Designing a minibinder against NEURL4

The target, from human Neuralized-like protein 4 (NEURL4): TLEFLENHGKNILLSNGNRTATRVASYNQGIVVINQPLVPQLLVQVRIDFLNRQWTSSLVLGVITCAPERLNFPASACALKRAAWLLRGRGVFHNGLKICEKFGPNLDTCPEGTILGLRLDSSGGLHLHVNGVDQGVAVPDVPQPCHALVDLYGQCEQVTIVNP

The starting binder, 80 residues long: SKYRITIEVEGDPEALKYVARLIRWIAEKMGLTVTITREGDEVKITVEGLSEELAKEMAEYMKLLAEEWGLKVEIKIEES

Folding the sequences together gives this model.
């Protein structure tokens, strides 16, 4: 089954059989990683459970292409300079470089209850799903294996893995 | 003023192929001119049309990317 890995940001508390991640302090140190690598048949989905609108930015969603079990996480996903493909706001980032200004909806405005999904297509393209709707290819050729990552940043205080 | 990056990478053929394709894709998405020439296990990539700040940022990105893939890399930035 899909679970968040025990290796996660310092401010994360895992619950619900490691399917729910809560950021319990501050605005950062909230990176979590899904335990199974993405494969073309797998849609990894998380629901935004709780937001705190005190902050202006919200969660970051993406993949890492290195082994996650012993990775040392920075305070925020956007500080990752290796093996990371990220969606933040409307931007797409690879290893810290913004490679696309506008893709999909603005993650900073997604409300509680939004279900966000990631999957690879047969060509290695990374797709974002929002409430079941495929937003298209964010990145055309992600190396495999890769793992889904969520950074419970700023507004985002809790997410839960949900089955399609 | 406009800047040009020249990167020369060498190493594993499959890594060279991926890195070159990725840099081309990124440069094209940004509206930049990119030229790639291949000679054996060495690839030369030139990206043109950059601001000074983007040139520095992209050069650092390209260096780290090449190192991530185990490639030997040389980079220069020139005003063009």
């Amino acid at each position: 089954t899909l679970e968040f890995l025990e290796n996660h940001g310092k401010n994360i508390l895992l619950s619900n059989g490691n399917r729910t991640a809560t950021r319990v302090a501050s605005y950062n140190q909230g990176i979590v990683v899904i335990n199974q690598p993405l494969v073309p048949q797998l849609l990894v989905q998380v629901r935004i459970d709780f937001l705190n609108r005190q902050w202006t930015s919200s969660l970051v969603l993406g993949v890492i292409t290195c082994a996650p079990e012993r990775l040392n996480f920075p305070a925020s996903a956007c500080a990752l300079k290796r093996a990371a493909w990220l969606l933040r706001g409307r931007g797409v980032f690879h290893n810290g470089l913004k490679i696309c200004e506008k893709f999909g909806p603005n993650l900073d405005t997604c409300p509680e209850g939004t279900i966000l999904g990631l999957r690879l297509d047969s060509s290695g393209g990374l797709h974002l799903h929002v409430n079941g709707v495929d937003q298209g290819v964010a990145v055309p050729d992600v190396p495999q294996p890769c793992h889904a990552l969520v950074d419970l940043y700023g507004q985002c205080e809790q997410v839960t893995i949900v089955n399609p | 003023s406009k800047y040009r990056i020249t990167i020369e990478v060498e190493g594993d053929p499959e890594a060279l192929k991926y890195v070159a394709r990725l840099i081309r894709w990124i440069a094209e998405k940004m509206g930049l001119t990119v030229t790639i020439t291949r000679e054996g296990d060495e690839v030369k990539i030139t990206v043109e049309g950059l601001s000074e700040e983007l040139a520095k940022e992209m050069a650092e990105y390209m260096k780290l990317l090449a190192e991530e893939w185990g490639l030997k890399v040389e980079i220069k930035i020139e005003e063009s």

The site combines the target's strand residues W85, H94, L97 and I99 with loops carrying A83, N95, P140, D141 and P143. The binder faces it with two helices. From helix 1, Y18 and R21 meet target D141, while L22, W25, I26 and M30 cover nonpolar surface. From helix 2, E57 and Y61 lie against target L97, E68 reaches A83 and N95, and W69 rests on P143.

All structures and binding outcomes here come from computational prediction, and none is measured. Each round edits the best design so far, called the incumbent.

Round 1. Against the incumbent, the I5V, T35E, I75V variant ties on predicted affinity. All three positions lie on binder strands and make no lasting contact with the target, before or after. Elsewhere, binder M58 replaces M30 against target L97, and binder K29 reaches target C100, with no evident benefit. The starting design stays.

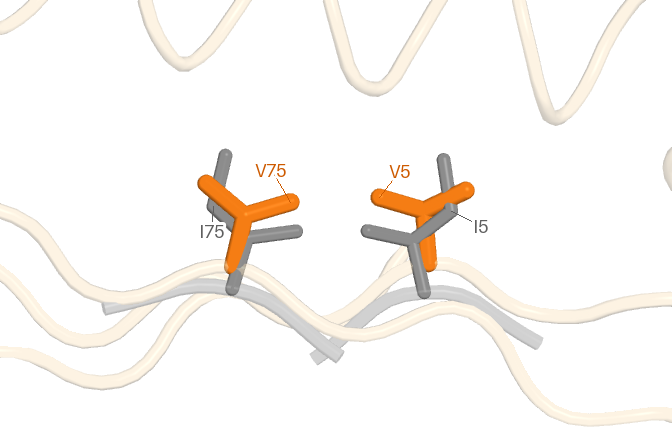
Binder edits I5V and I75V, with old side chains gray and new ones orange; target residues, blue in close-ups, are too distant to appear here. Only one of the repeated predictions is pictured each time, with dashes for its possible hydrogen bonds; a bond that most other predictions lack is treated as absent in the text.

Round 2. The edits are E39K and K44R, and the modelled hold on the target is looser. One reverses a charge on strand 2 and the other keeps a positive charge on strand 3, both outside the interface. Binder Y61 loses its hydrogen bond to target H94, so the cost may be indirect. Neither edit is kept.

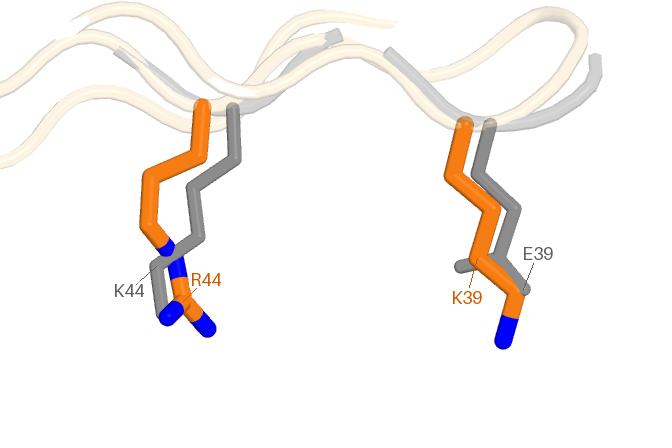
Binder edits E39K and K44R, with no target residue near enough to draw.

Round 3. I5V with V34L is expected to leave the binder about as potent at binding as the incumbent. These strand residues change size but remain nonpolar and clear of the target. Binder W25 gains target V139, and M58 again takes over from M30 at target L97. The incumbent stands.

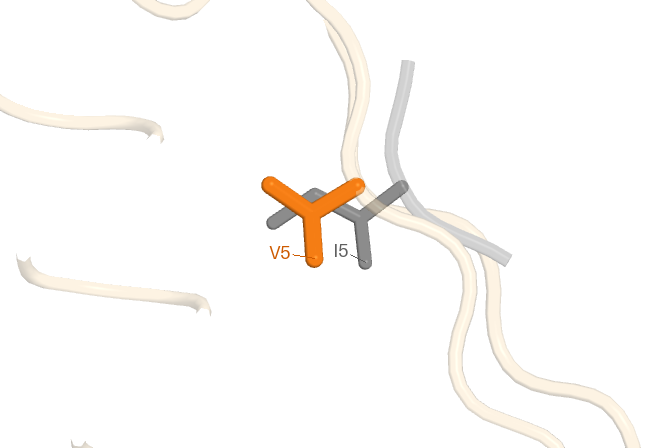
Binder edit I5V, with no target residue in range.

Round 4. The Y18F variant loses heavily to the incumbent on predicted affinity. On helix 1, phenylalanine still lies against target D141 and P143, but it lacks the hydroxyl that bonds to the D141 backbone. Binder E68 also loses its hydrogen bond to the backbone of target A83. The likely lesson is that the ring alone is insufficient, and that the hydroxyl helps seat the binder against this loop. Y18 stays.

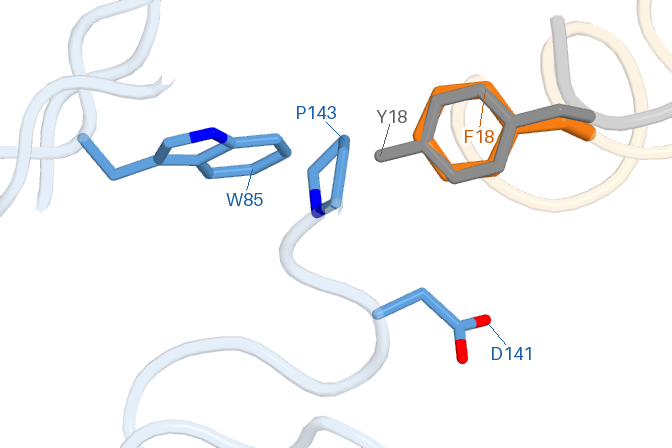
Binder edit Y18F beside target W85, D141 and P143.

Round 5. With R38V and E42K, the computed hold on the target is tighter. Neither position, on strands 2 and 3 respectively, engages the target in either form, so the contacts do not explain the result. Valine generally suits strands and might steady the fold, but the two effects cannot be separated. Both edits enter the incumbent.

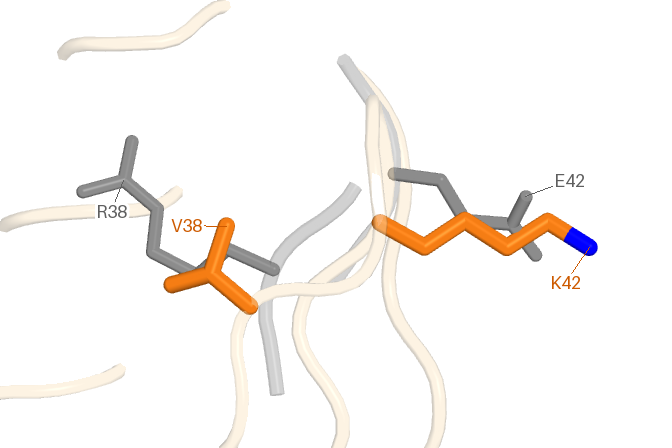
Binder edits R38V and E42K, too far from the target for its residues to appear.

Round 6. V43L with I75V is predicted to leave binding about as strong as the incumbent's. Both are conservative strand substitutions outside the interface. Binder L64 picks up target K81 while binder M30 leaves target L97, an exchange that may roughly balance. The pair is set aside.

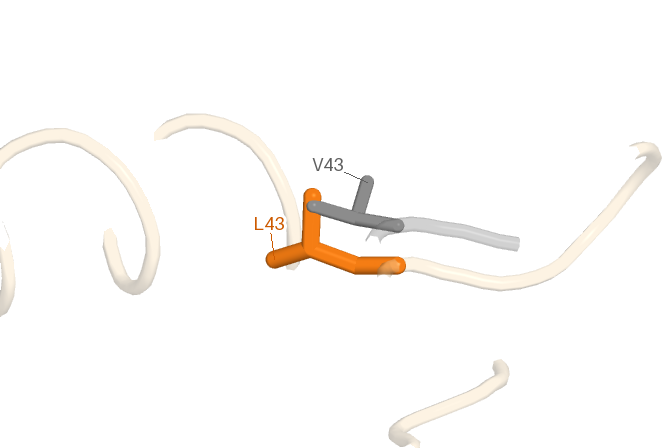
Binder edit V43L, with no target residue nearby.

Round 7. Against the incumbent, the W25Y variant ties on computed affinity. On helix 1, tryptophan spans target I99 and P140, whereas the smaller tyrosine retains only P140. This position seems to tolerate either aromatic ring, perhaps because binder I26 also covers target I99. W25 is retained.

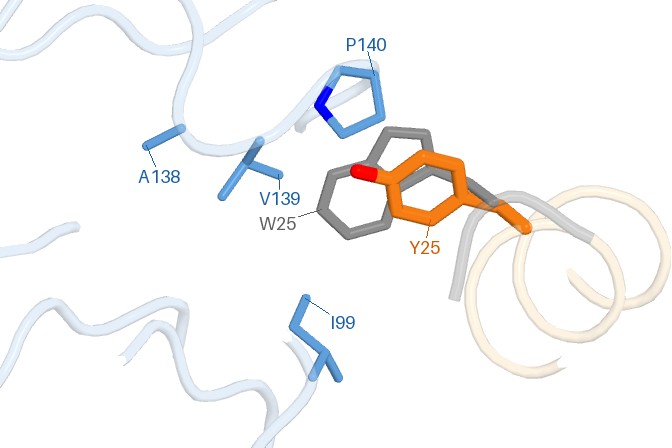
Binder edit W25Y beside target I99, A138, V139 and P140.

Round 8. The edits are E39K, G40D and M62L, and the predicted hold is tighter. They sit in strand 2, a loop and helix 2, respectively, and none touches the target consistently. The only contact change, binder M30 leaving target L97, offers no clear explanation. Note that E39K also belongs to the losing pair of round 2: a group's outcome need not describe each member. All three edits are carried forward.

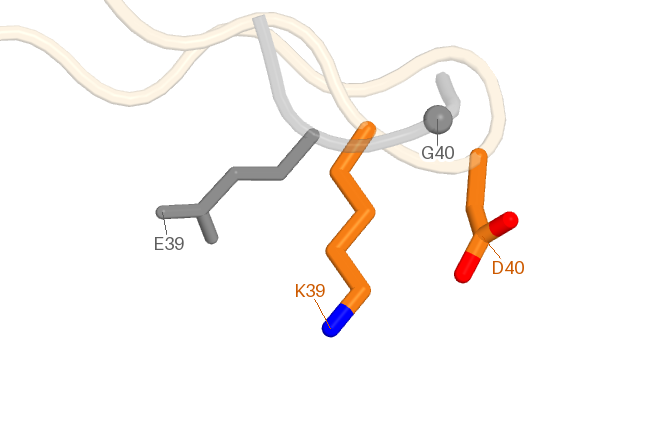
Binder edits E39K and G40D, with no target residue close enough to show.

Round 9. Together, I5V, T37E and S80E are expected to leave binding potency about level with the incumbent's. The first two lie on strands and the last at the chain's end, all without stable target contact. Binder M58 gains target L97, while binder E68 loses its packing against target A83. The edits are dropped.

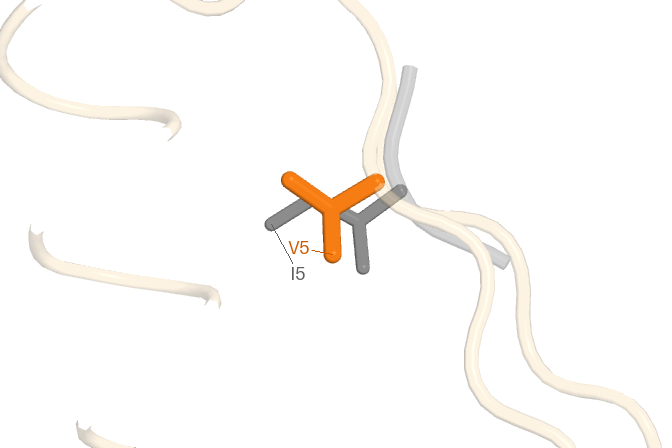
Binder edit I5V, with the target out of range.

Round 10. The T35E variant ties with the incumbent on modelled affinity. Neither threonine nor glutamate engages the target from this strand 2 position. Tested alone, the added negative charge appears to matter little, which agrees with round 1. T35 stays.

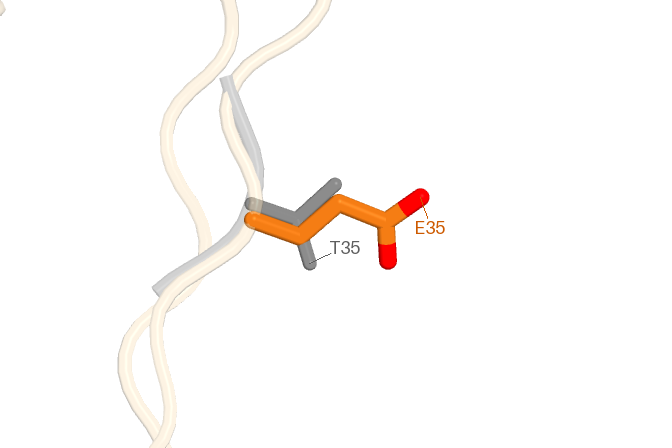
Binder edit T35E, without any neighboring target residue.

Round 11. With T35E, K44R, K63E and I75V, the computed hold is neither appreciably tighter nor looser. K63E reverses a charge on helix 2, yet like the three strand edits it makes and breaks no target contact. Belonging to a binding helix does not by itself put a residue in the interface. The incumbent is unchanged.

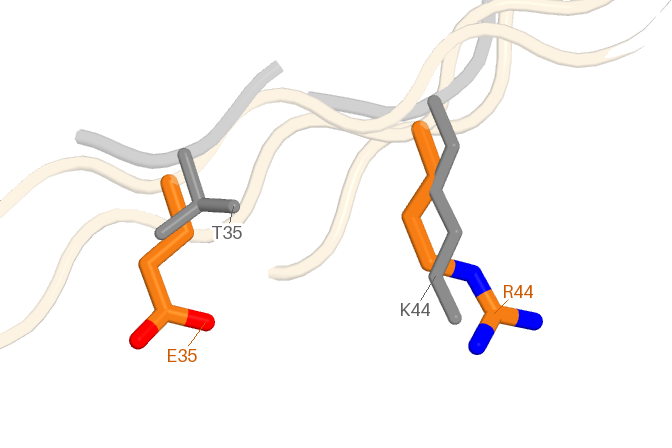
Binder edits T35E and K44R, with no target residue within drawing distance.

Round 12. V43L with K44R is predicted to make the binder about equally potent at binding. These strand 3 neighbors remain off the target, while binder W25 gains target V139 and binder M30 loses target I99. K44R has now tied twice in designs containing K39, which suggests that the loss in round 2 depends on the surrounding sequence. Neither edit is adopted.

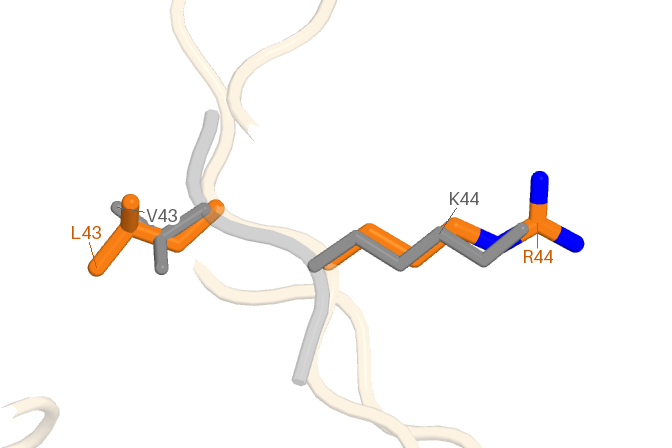
Binder edits V43L and K44R, with no target residue close by.

Round 13. Against the incumbent, the I5V, D41G, V43L, V47L variant wins on predicted affinity. D41G places a flexible glycine in a loop, and the others resize nonpolar strand residues. None contacts the target, but binder K29 now meets target I99 and binder M58 meets target L97. Altered internal packing may reposition the helices, although the M58 contact also appears in ties. Only D41G and V47L are new to this round, but no variant isolates either. All four edits are kept.

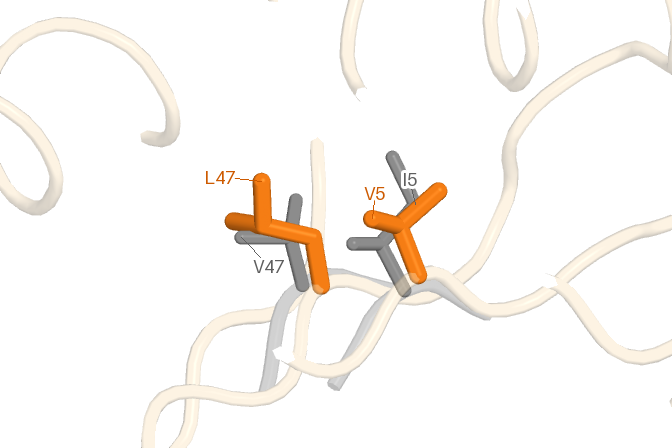
Binder edits I5V and V47L, with no target residue near enough to include.

Round 14. The edit is Y61M, and the predicted hold is far looser. On helix 2, tyrosine hydrogen-bonds to target H94 and nestles against H94, N95 and L97. The methionine variant cannot be placed reliably on the target, so its contacts are unknown. Losing both the rigid ring and its hydroxyl plausibly removes an anchor. Y61 stays.

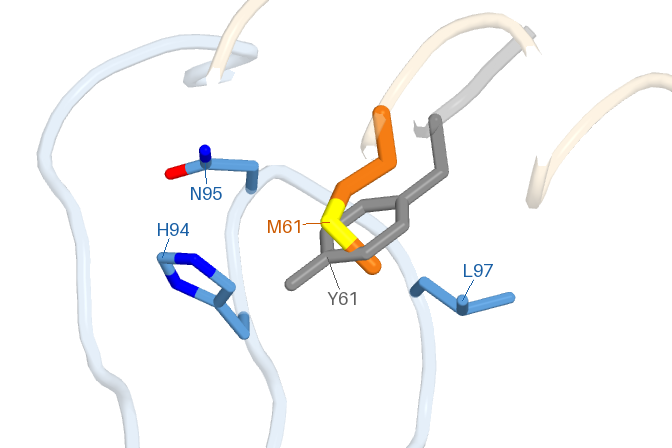
Binder edit Y61M with target H94, N95 and L97.

The best design is the incumbent from round 13, which is predicted to bind far better than the start and has a confidently modelled interface. It carries I5V, R38V, E39K, G40D, D41G, E42K, V43L, V47L and M62L.

Its sequence: SKYRVTIEVEGDPEALKYVARLIRWIAEKMGLTVTITVKDGKLKITLEGLSEELAKEMAEYLKLLAEEWGLKVEIKIEES

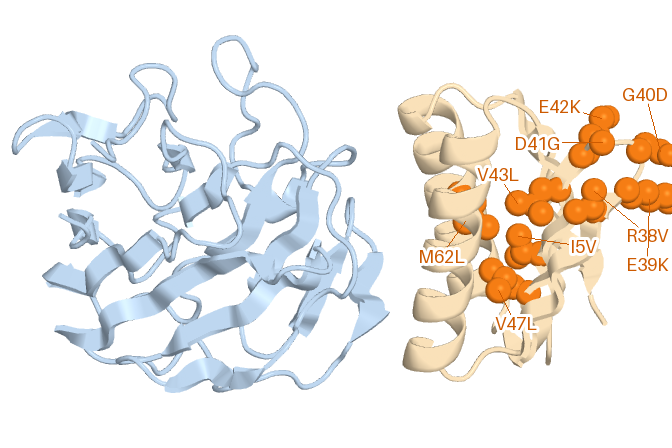
The final complex, with the target pale blue, the binder pale orange and side chains that differ from the start as orange spheres.

What does this target want from a binder? The predictions favor two tyrosines that combine packing with a hydrogen bond: binder Y18 to the backbone of target D141, and binder Y61 to target H94. Around them, binder L22, W25, I26, K29, M30, E57, M58 and W69 cover the nonpolar surface formed by target W85, L97, I99, P140 and P143. Binder R21 supplies a positive charge for target D141, and binder E68 hydrogen-bonds to target N95 and the A83 backbone. Of these supporting positions only 25 is tested, and it accepts tyrosine as well as tryptophan.

The predictions argue against removing the hydroxyl at binder position 18 or exchanging the tyrosine at 61 for methionine. They favor preserving the binding face and varying the scaffold behind it, where every computed gain arises from a group of edits that includes changes within binder positions 38 to 43.